The target was an SH3 domain-containing protein from Paenibacillus, possibly a single domain of it. Its site spanned strands and loops, mixing aromatic side chains with acidic and basic ones.

Target sequence: MSRTYKVIKPHRSNYPQPIRLSAGERVIVGRLDDGPEGWPNWRYCYTLDRKLEGWVPEQIIEKRDQEGIIKEPYCANELNVDPGDIVNVHRELNQWVWCRRKGEEEEWGWVPLDNVEPVE

Starting antibody Fv: VH: EVQLVESGGGLVQPGGSLRLSCAASGFTYIYYTSNWVRQAPGKGLEWVGEIINARPKTTTHYAESVKGRFTISRDDSKNSLYLQMNSLKTEDTAVYYCAREPLRSQLTDEDEEYEMPWGQGTTVTVSS VL: DIVMTQTPLSLSVTPGQPASISCKSSQSLLIDGKPLFINWVLQKPGQSPQRLIYEGSKRDSGVPDRFSGSGSGTDFTLKISRVEAEDVGVYYCMQDLGVLTFGQGTKLEIK

Here is the predicted structure of the unmutated complex.
């Protein structure tokens, strides 16, 4: 169920080929984001050909040794937003929201939770 | 041509601090990994820490031997990375190298000059 | 951390002869038949390290084709088909599946 949020801080990312994964897809599982500025519950993952890489929420990975099976569709795309923009939020995970700009159906992306606030 | 240049090494007493720099030129990728690797006199290579400039944000990770004492930071306007070393011990005596590598997702199939450049190193000596 | 164990630690080779260096990892780096996370690094005397091989078998730019890498399971090999005087130095295996870890190094000398 999507919810309406208002952007209160800008977010900019140009990630030219974000990792994109299907449910049931195998990935290679690398390091946990456990640094002092890390986002909890993210694993650095690679596609099996090592052509794409990125942070993946640990909650959607069923880990098997150095590999994992992806439990649900995932894309690491980030959405460019400006203060005052209205976004429809579909999911909140690990201090990020998966959202799209209101009235724009084509592009979904992650935005930091701290950059948005709910609209009544 | 990509070049990495470390600087900031020197002689320091135990308990002291130093700040190393790694300046990059010719490196145009905005998403990358970079590592600090050190080599004690007469010894092999030892990983110190990394910075991953990827999504959703830049992250840093450290070897257990330096965790809590060393901090990696960056200044994108100068295309530079820093290693702040506090509470230095004699065991930290080494040549410190930086190495950097673009995230592969930024490379095309025609990027035949894929490299992991290393700097020339900067020497840190910790002794009383 | 993934431990890399390298053998031999020292190697003396007649110019023109082959050389082989082995590396064993504490966990498998063989993913779907491919050793994608094993690398080889050379440090020549008085120089900084330089990567020779990445993704198990791919040569970095400018690396001669006499250098080749291969692997199976947890066992990986760097081969030099014909050693030349310029090949002297210390060779390290390195994994980059997790945070970087290195083997102990193999010092190659001309006999």
């Amino acid at each position: 169920m999507s919810r309406t949020y208002k952007v209160i801080k800008p977010h900019r990312s140009n990630y030219p080929q974000p990792i994109r994964l299907s449910a049931g897809e195998r990935v290679i599982v690398g390091r946990l984001d456990d640094g002092p500025e890390g986002w909890p519950n993210w694993r650095y993952c690679y596609t099996l050909d090592r052509k794409l890489e990125g942070w993946v929420p640990e909650q959607i990975i069923e880990k098997r040794d150095q590999e994992g099976i992806i439990k649900e569709p995932y894309c690491a795309n980030e959405l460019n937003v400006d203060p005052g923009d209205i976004v429809n939020v579909h999911r909140e995970l690990n201090q990020w929201v998966w959202c799209r700009r209101k009235g724009e159906e084509e592009e979904w992306g992650w935005v930091p939770l701290d950059n948005v606030e709910p609209v009544e | 041509e990509v070049q990495l240049v470390e600087s900031g090494g020197g002689l320091v007493q135990p308990g002291g601090s130093l700040r190393l720099s790694c300046a990059a030129s010719g490196f145009t990728y905005i998403y990358y990994t970079s590592n600090w690797v050190r080599q004690a006199p007469g010894k092999g290579l030892e990983w110190v820490g990394e910075i991953i400039n990827a999504r959703p944000k830049t992250t840093t990770h450290y070897a257990e031997s330096v965790k809590g004492r060393f901090t990696i930071s960056r200044d994108d306007s100068k295309n530079s990375l820093y290693l702040q070393m506090n509470s230095l011990k004699t065991e930290d005596t080494a040549v410190y190298y930086c190495a950097r590598e673009p995230l592969r997702s930024q490379l095309t199939d025609e990027d035949e000059e894929y490299e992991m450049p290393w700097g020339q190193g900067t020497t840190v000596t910790v002794s009383s | 951390d993934i431990v890399m164990t390298q053998t031999p630690l020292s190697l003396s080779v007649t110019p023109g002869q082959p050389a082989s260096i082995s590396c064993k990892s504490s966990q498998s780096l063989l993913i779907d038949g491919k050793p994608l996370f094993i690398n080889w690094v050379l440090q020549k005397p008085g120089q900084s390290p330089q990567r020779l091989i990445y993704e198990g078998s791919k040569r970095d730019s400018g690396v001669p084709d006499r250098f080749s890498g291969s692997g199976s399971g947890t066992d990986f090999t760097l081969k030099i088909s014909r050693v030349e005087a310029e090949d002297v130095g210390v060779y390290y295996c390195m994994q980059d599946l997790g945070v970087l870890t290195f083997g102990q190094g193999t010092k190659l000398e001309i006999k």

Binder residues carry HC (heavy chain) or LC (light chain), and unprefixed residues are the target's. Numbering is sequential along each chain. All structures and binding effects described here were computed, not measured.

## Round 1

HC T59S + LC F37G underperformed the starting baseline severely in silico. HC T59 had rested against W55, and LC F37 against I28, Y46 and R50. Removing the aromatic ring may have been costly, but the variant could not be placed reliably.

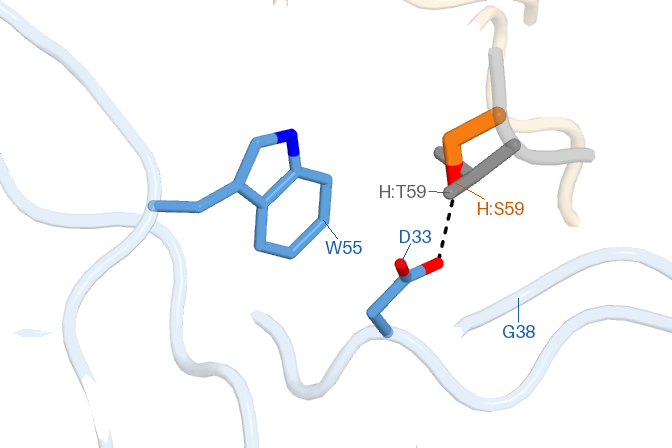
HC T59S, with the old side chain gray, the new one orange, and target D33, G38 and W55 blue. The close-ups each come from a single predicted structure, whose polar contacts are dashed; the discussion ignores those that don't recur across predictions.

## Round 2

HC R55D was predicted to be neutral and was not kept. This CDR-H2 position traded a salt bridge with E78 for an encounter between like charges. A new hydrogen bond to S13, with continued packing on Y15, may have compensated.

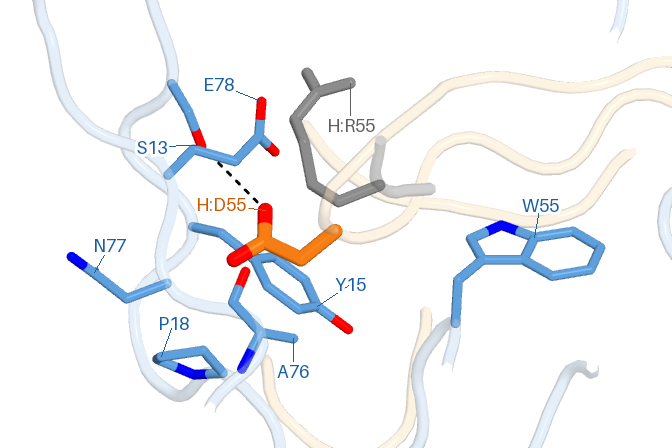
HC R55D near target S13, Y15, W55 and E78.

## Round 3

HC R55I + HC K57I came out level in the prediction, so the baseline stood. The E78 salt bridge and a hydrogen bond to the E37 backbone disappeared. Nonpolar packing perhaps offset this, as HC I55 reached A76 and HC I57 lay against W42 and W55.

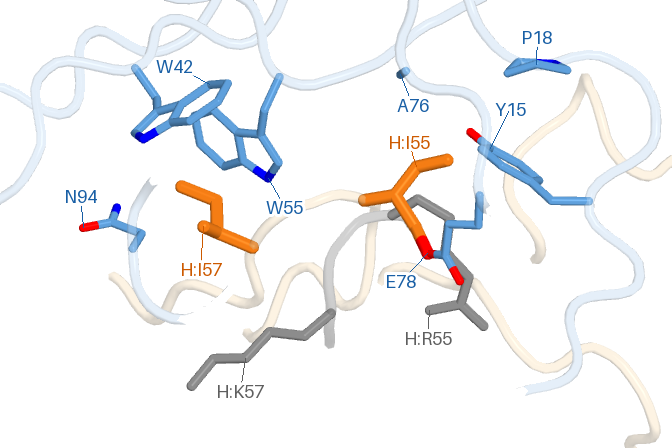
HC R55I + HC K57I among target Y15, W42, W55, A76 and E78.

## Round 4

HC R55D + HC L103N outperformed the baseline in silico and replaced it. HC D55 lost the salt bridge but added packing on P18 and A76, while HC N103 in CDR-H3 only grazed Y15, where leucine had packed. Because HC R55D alone had been neutral, the gain probably required HC L103N, although its reduced contact did not explain why.

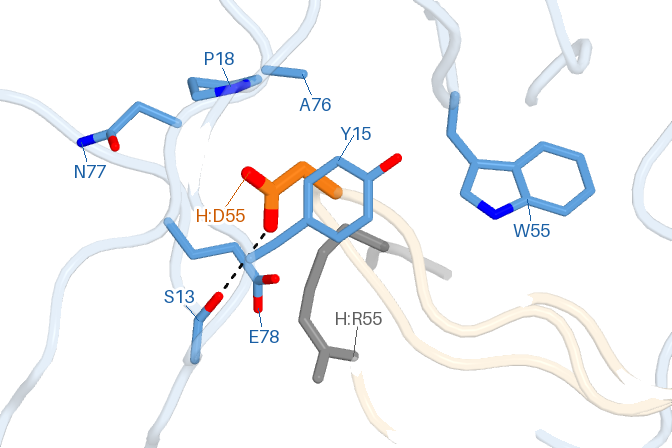
HC R55D beside target Y15, P18, A76 and E78.

## Round 5

With HC A54M + LC F37Y, computed binding went down sharply. HC A54 had sat against Y44, and LC F37 against I28, Y46 and R50. Either larger side chain might have crowded the interface, but no dependable model of the complex emerged.

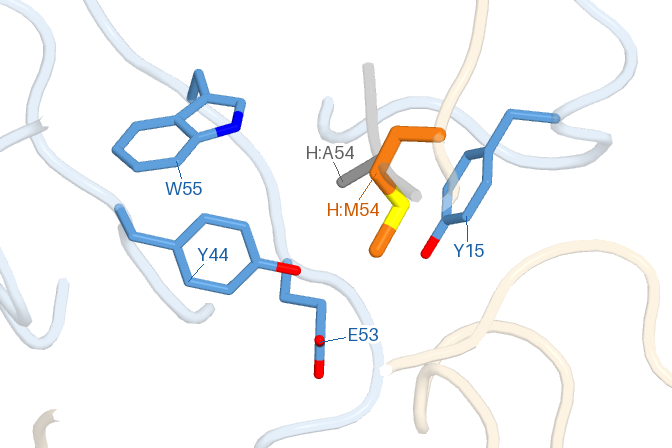
HC A54M laid onto the earlier design's pose, with target Y15, Y44, E53 and W55.

## Round 6

HC K57W + LC G98Y was predicted to be strongly deleterious. HC W57 still touched W39, W42, W55 and W96, but lysine's salt bridge with D33 became a hydrogen bond, and the bonds to W39 and W55 vanished. LC Y98 gained contacts with V29 and G30. The lost charge or the added bulk at either position could have been responsible.

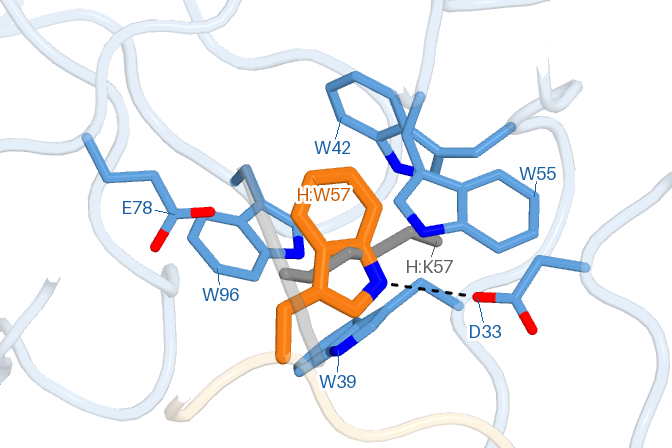
HC K57W amid target D33, W39, W42, W55 and W96.

## Round 7

HC I30T + HC D55K + HC N103L came out behind in the prediction. HC T30 lost isoleucine's contact with N14, and HC K55 kept aspartate's packing but lacked its backbone hydrogen bond with W55. HC L103 regained Y15, yet undid a substitution from round 4. The three effects could not be separated.

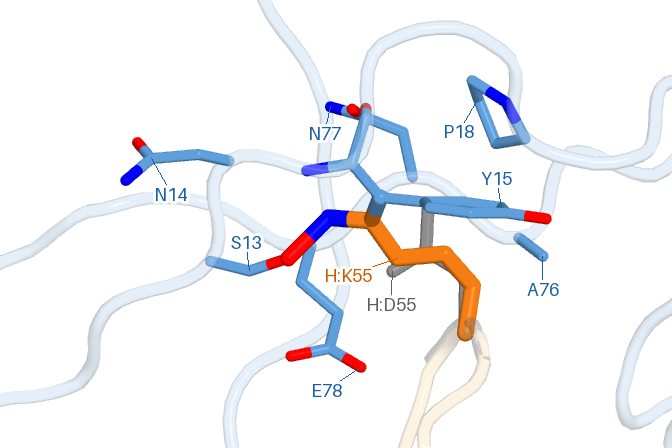
HC D55K with target N14, Y15, P18, A76 and E78.

## Round 8

HC S105T + LC I31L + LC D96N left computed binding about the same and was not carried forward. HC T105 gave up a backbone hydrogen bond with K51, and LC N96 lost the salt bridge with R50. Possibly balancing this, LC L31 reached L48 and R50, and LC E55 paired with R50.

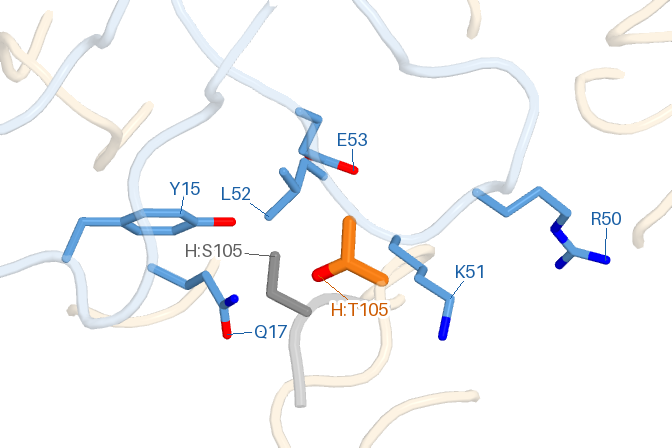
HC S105T near target Y15, R50, K51 and E53.

## Round 9

LC V99P was predicted to be beneficial and entered the baseline. Valine had only brushed R31, whereas proline packed against it. The ring may also have stiffened CDR-L3 in a shape suited to the site.

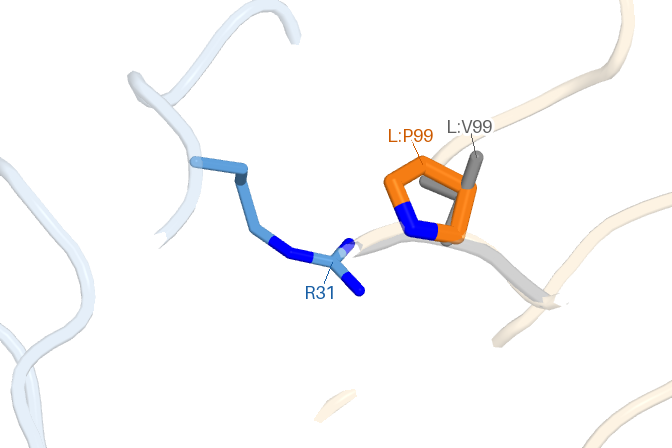
LC V99P beside target R31.

## Round 10

HC E50R + HC K57D + HC Y114F was expected to hurt greatly. HC E50 had paired with R31 and HC K57 with D33, while HC Y114 had no lasting target contact. The two charge reversals plausibly turned attraction into repulsion, though the variant's placement was too uncertain to show it.

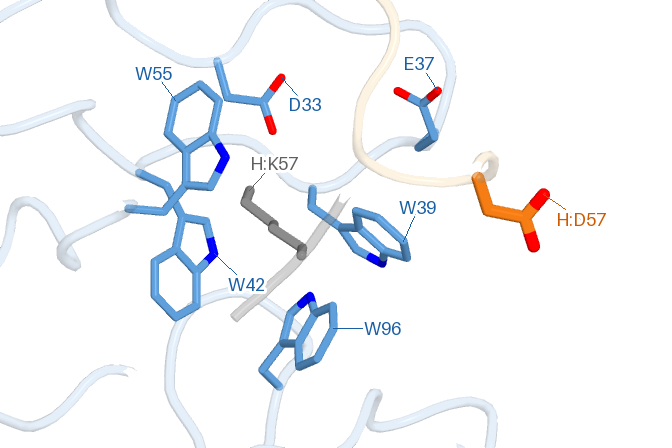
HC K57D laid onto the earlier design's pose, with target D33, E37, W39 and W55.

## Round 11

HC P102S underperformed the baseline in silico. Neither residue touched the target steadily, and neighboring CDR-H3 residues gained interactions with Q17 and E53, so contacts did not explain the decline. Proline may have helped to hold the loop's shape.

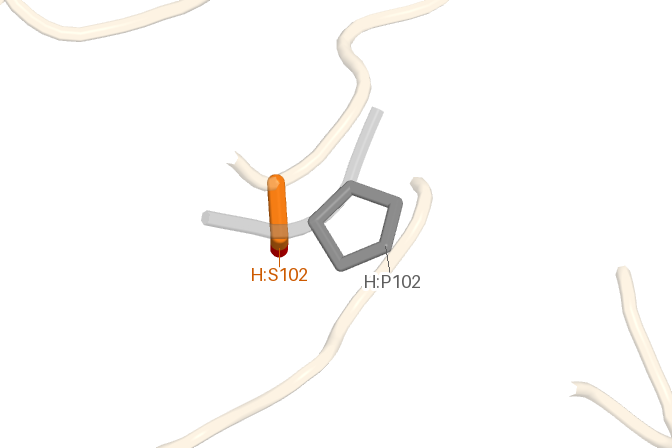
HC P102S, with no target residue close enough to be drawn.

## Round 12

Computed binding went down with HC D55E + HC K57L + LC G98Q. HC E55 kept a negative charge near E78 and no longer packed on P18 or A76. HC L57 retained the tryptophan contacts but none of lysine's polar bonds, including the D33 salt bridge. These losses may have outweighed the new hydrogen bond from LC Q98 to the G30 backbone.

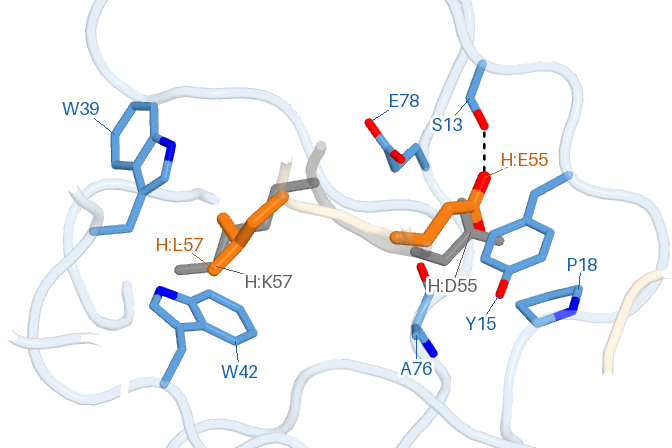
HC D55E + HC K57L with target S13, Y15, W39, W42 and E78.

## Round 13

HC D55K + LC L97N + LC G98Q came out ahead in the prediction and became the baseline. HC K55 replaced the like-charge pairing at E78 with a salt bridge and hydrogen-bonded to the N14 and P16 backbones, none of which it had done in round 7. LC N97 bonded to the V29 backbone, where leucine had made a main-chain bond to Y46. LC Q98 bonded to the R31 backbone and added packing on R31 and Y44. Amides suit exposed backbone, but no single substitution could be credited.

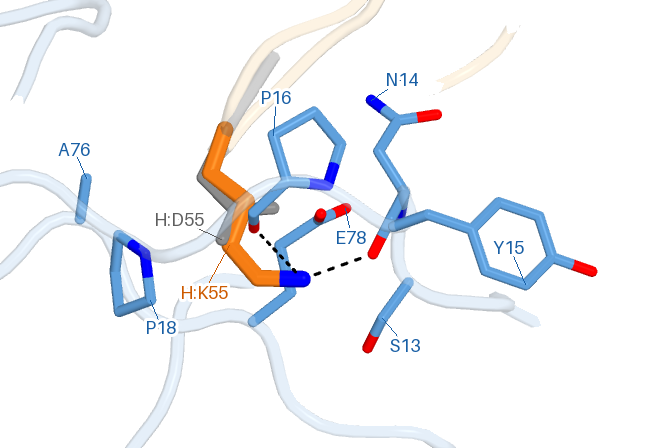
HC D55K among target N14, P16, P18, A76 and E78.

## Round 14

HC K57L + LC N97L fell far behind in the prediction. HC L57 kept only its packing on W42 and W55, and LC L97 lost the V29 hydrogen bond. The salt bridge from HC K55 to E78 also broke. Leucine apparently could not replace the polar interactions at one or both positions.

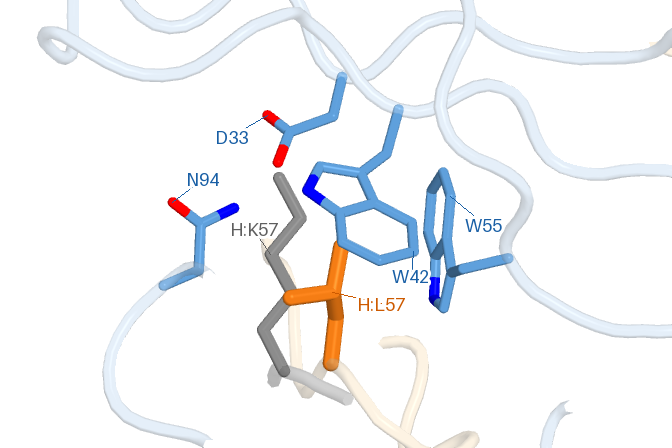
HC K57L, with the old binder laid onto the new pose, near target D33, W42 and W55.

## Round 15

HC I52V + LC L36G was predicted to be highly deleterious. HC I52 had spanned R31, Y44 and W55, but the shorter valine reached only W55. LC G36 preserved the backbone hydrogen bond to R50, although glycine may have loosened CDR-L1. Nearby in CDR-H2, HC K55 lost its salt bridge with E78.

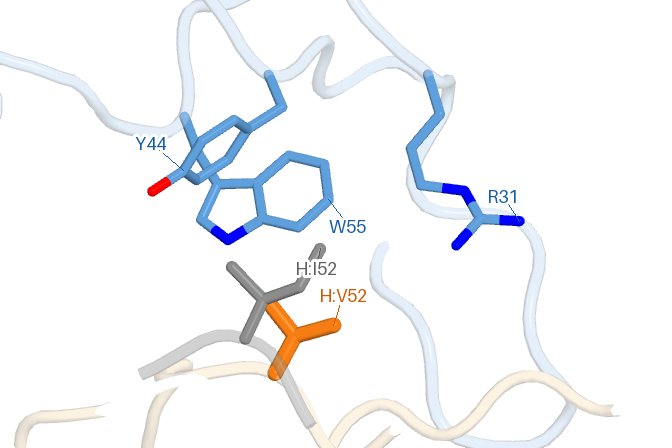
HC I52V beside target R31, Y44 and W55.

## What the predictions favored

The best design came from round 13 and far outperformed the start in silico. It carried HC R55K + HC L103N + LC L97N + LC G98Q + LC V99P, and its interface was modelled with confidence.

Final sequence: VH: EVQLVESGGGLVQPGGSLRLSCAASGFTYIYYTSNWVRQAPGKGLEWVGEIINAKPKTTTHYAESVKGRFTISRDDSKNSLYLQMNSLKTEDTAVYYCAREPNRSQLTDEDEEYEMPWGQGTTVTVSS VL: DIVMTQTPLSLSVTPGQPASISCKSSQSLLIDGKPLFINWVLQKPGQSPQRLIYEGSKRDSGVPDRFSGSGSGTDFTLKISRVEAEDVGVYYCMQDNQPLTFGQGTKLEIK

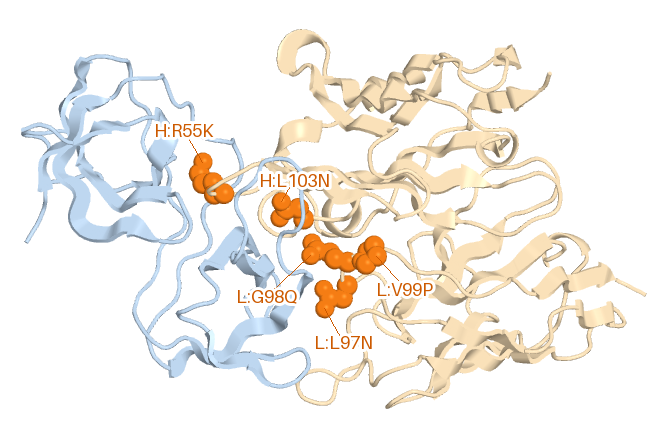
The whole final complex, with the target pale blue, the binder pale orange and side chains that differ from the start as orange spheres.

CDR-H2 carried much of the modelled interface. The predictions favored lysine at HC 57, where it both packed against the tryptophans and paired with D33, although isoleucine was tolerated in one early combination. HC 55 accepted either charge, with lysine engaging E78 in the best design. HC I52 and HC P56 supplied nonpolar packing, and acidic HC E50 complemented R31.

Elsewhere, the predictions favored proline at LC 99 and HC 102 and, within combinations, amide side chains at HC 103, LC 97 and LC 98. Aromatic LC F37 covered I28, Y46 and R50. The changes to avoid, each seen only alongside others, were reversing the charges at HC 50 and HC 57, putting leucine or tryptophan at HC 57, shrinking HC I52 or LC L36, enlarging HC A54, and replacing LC F37.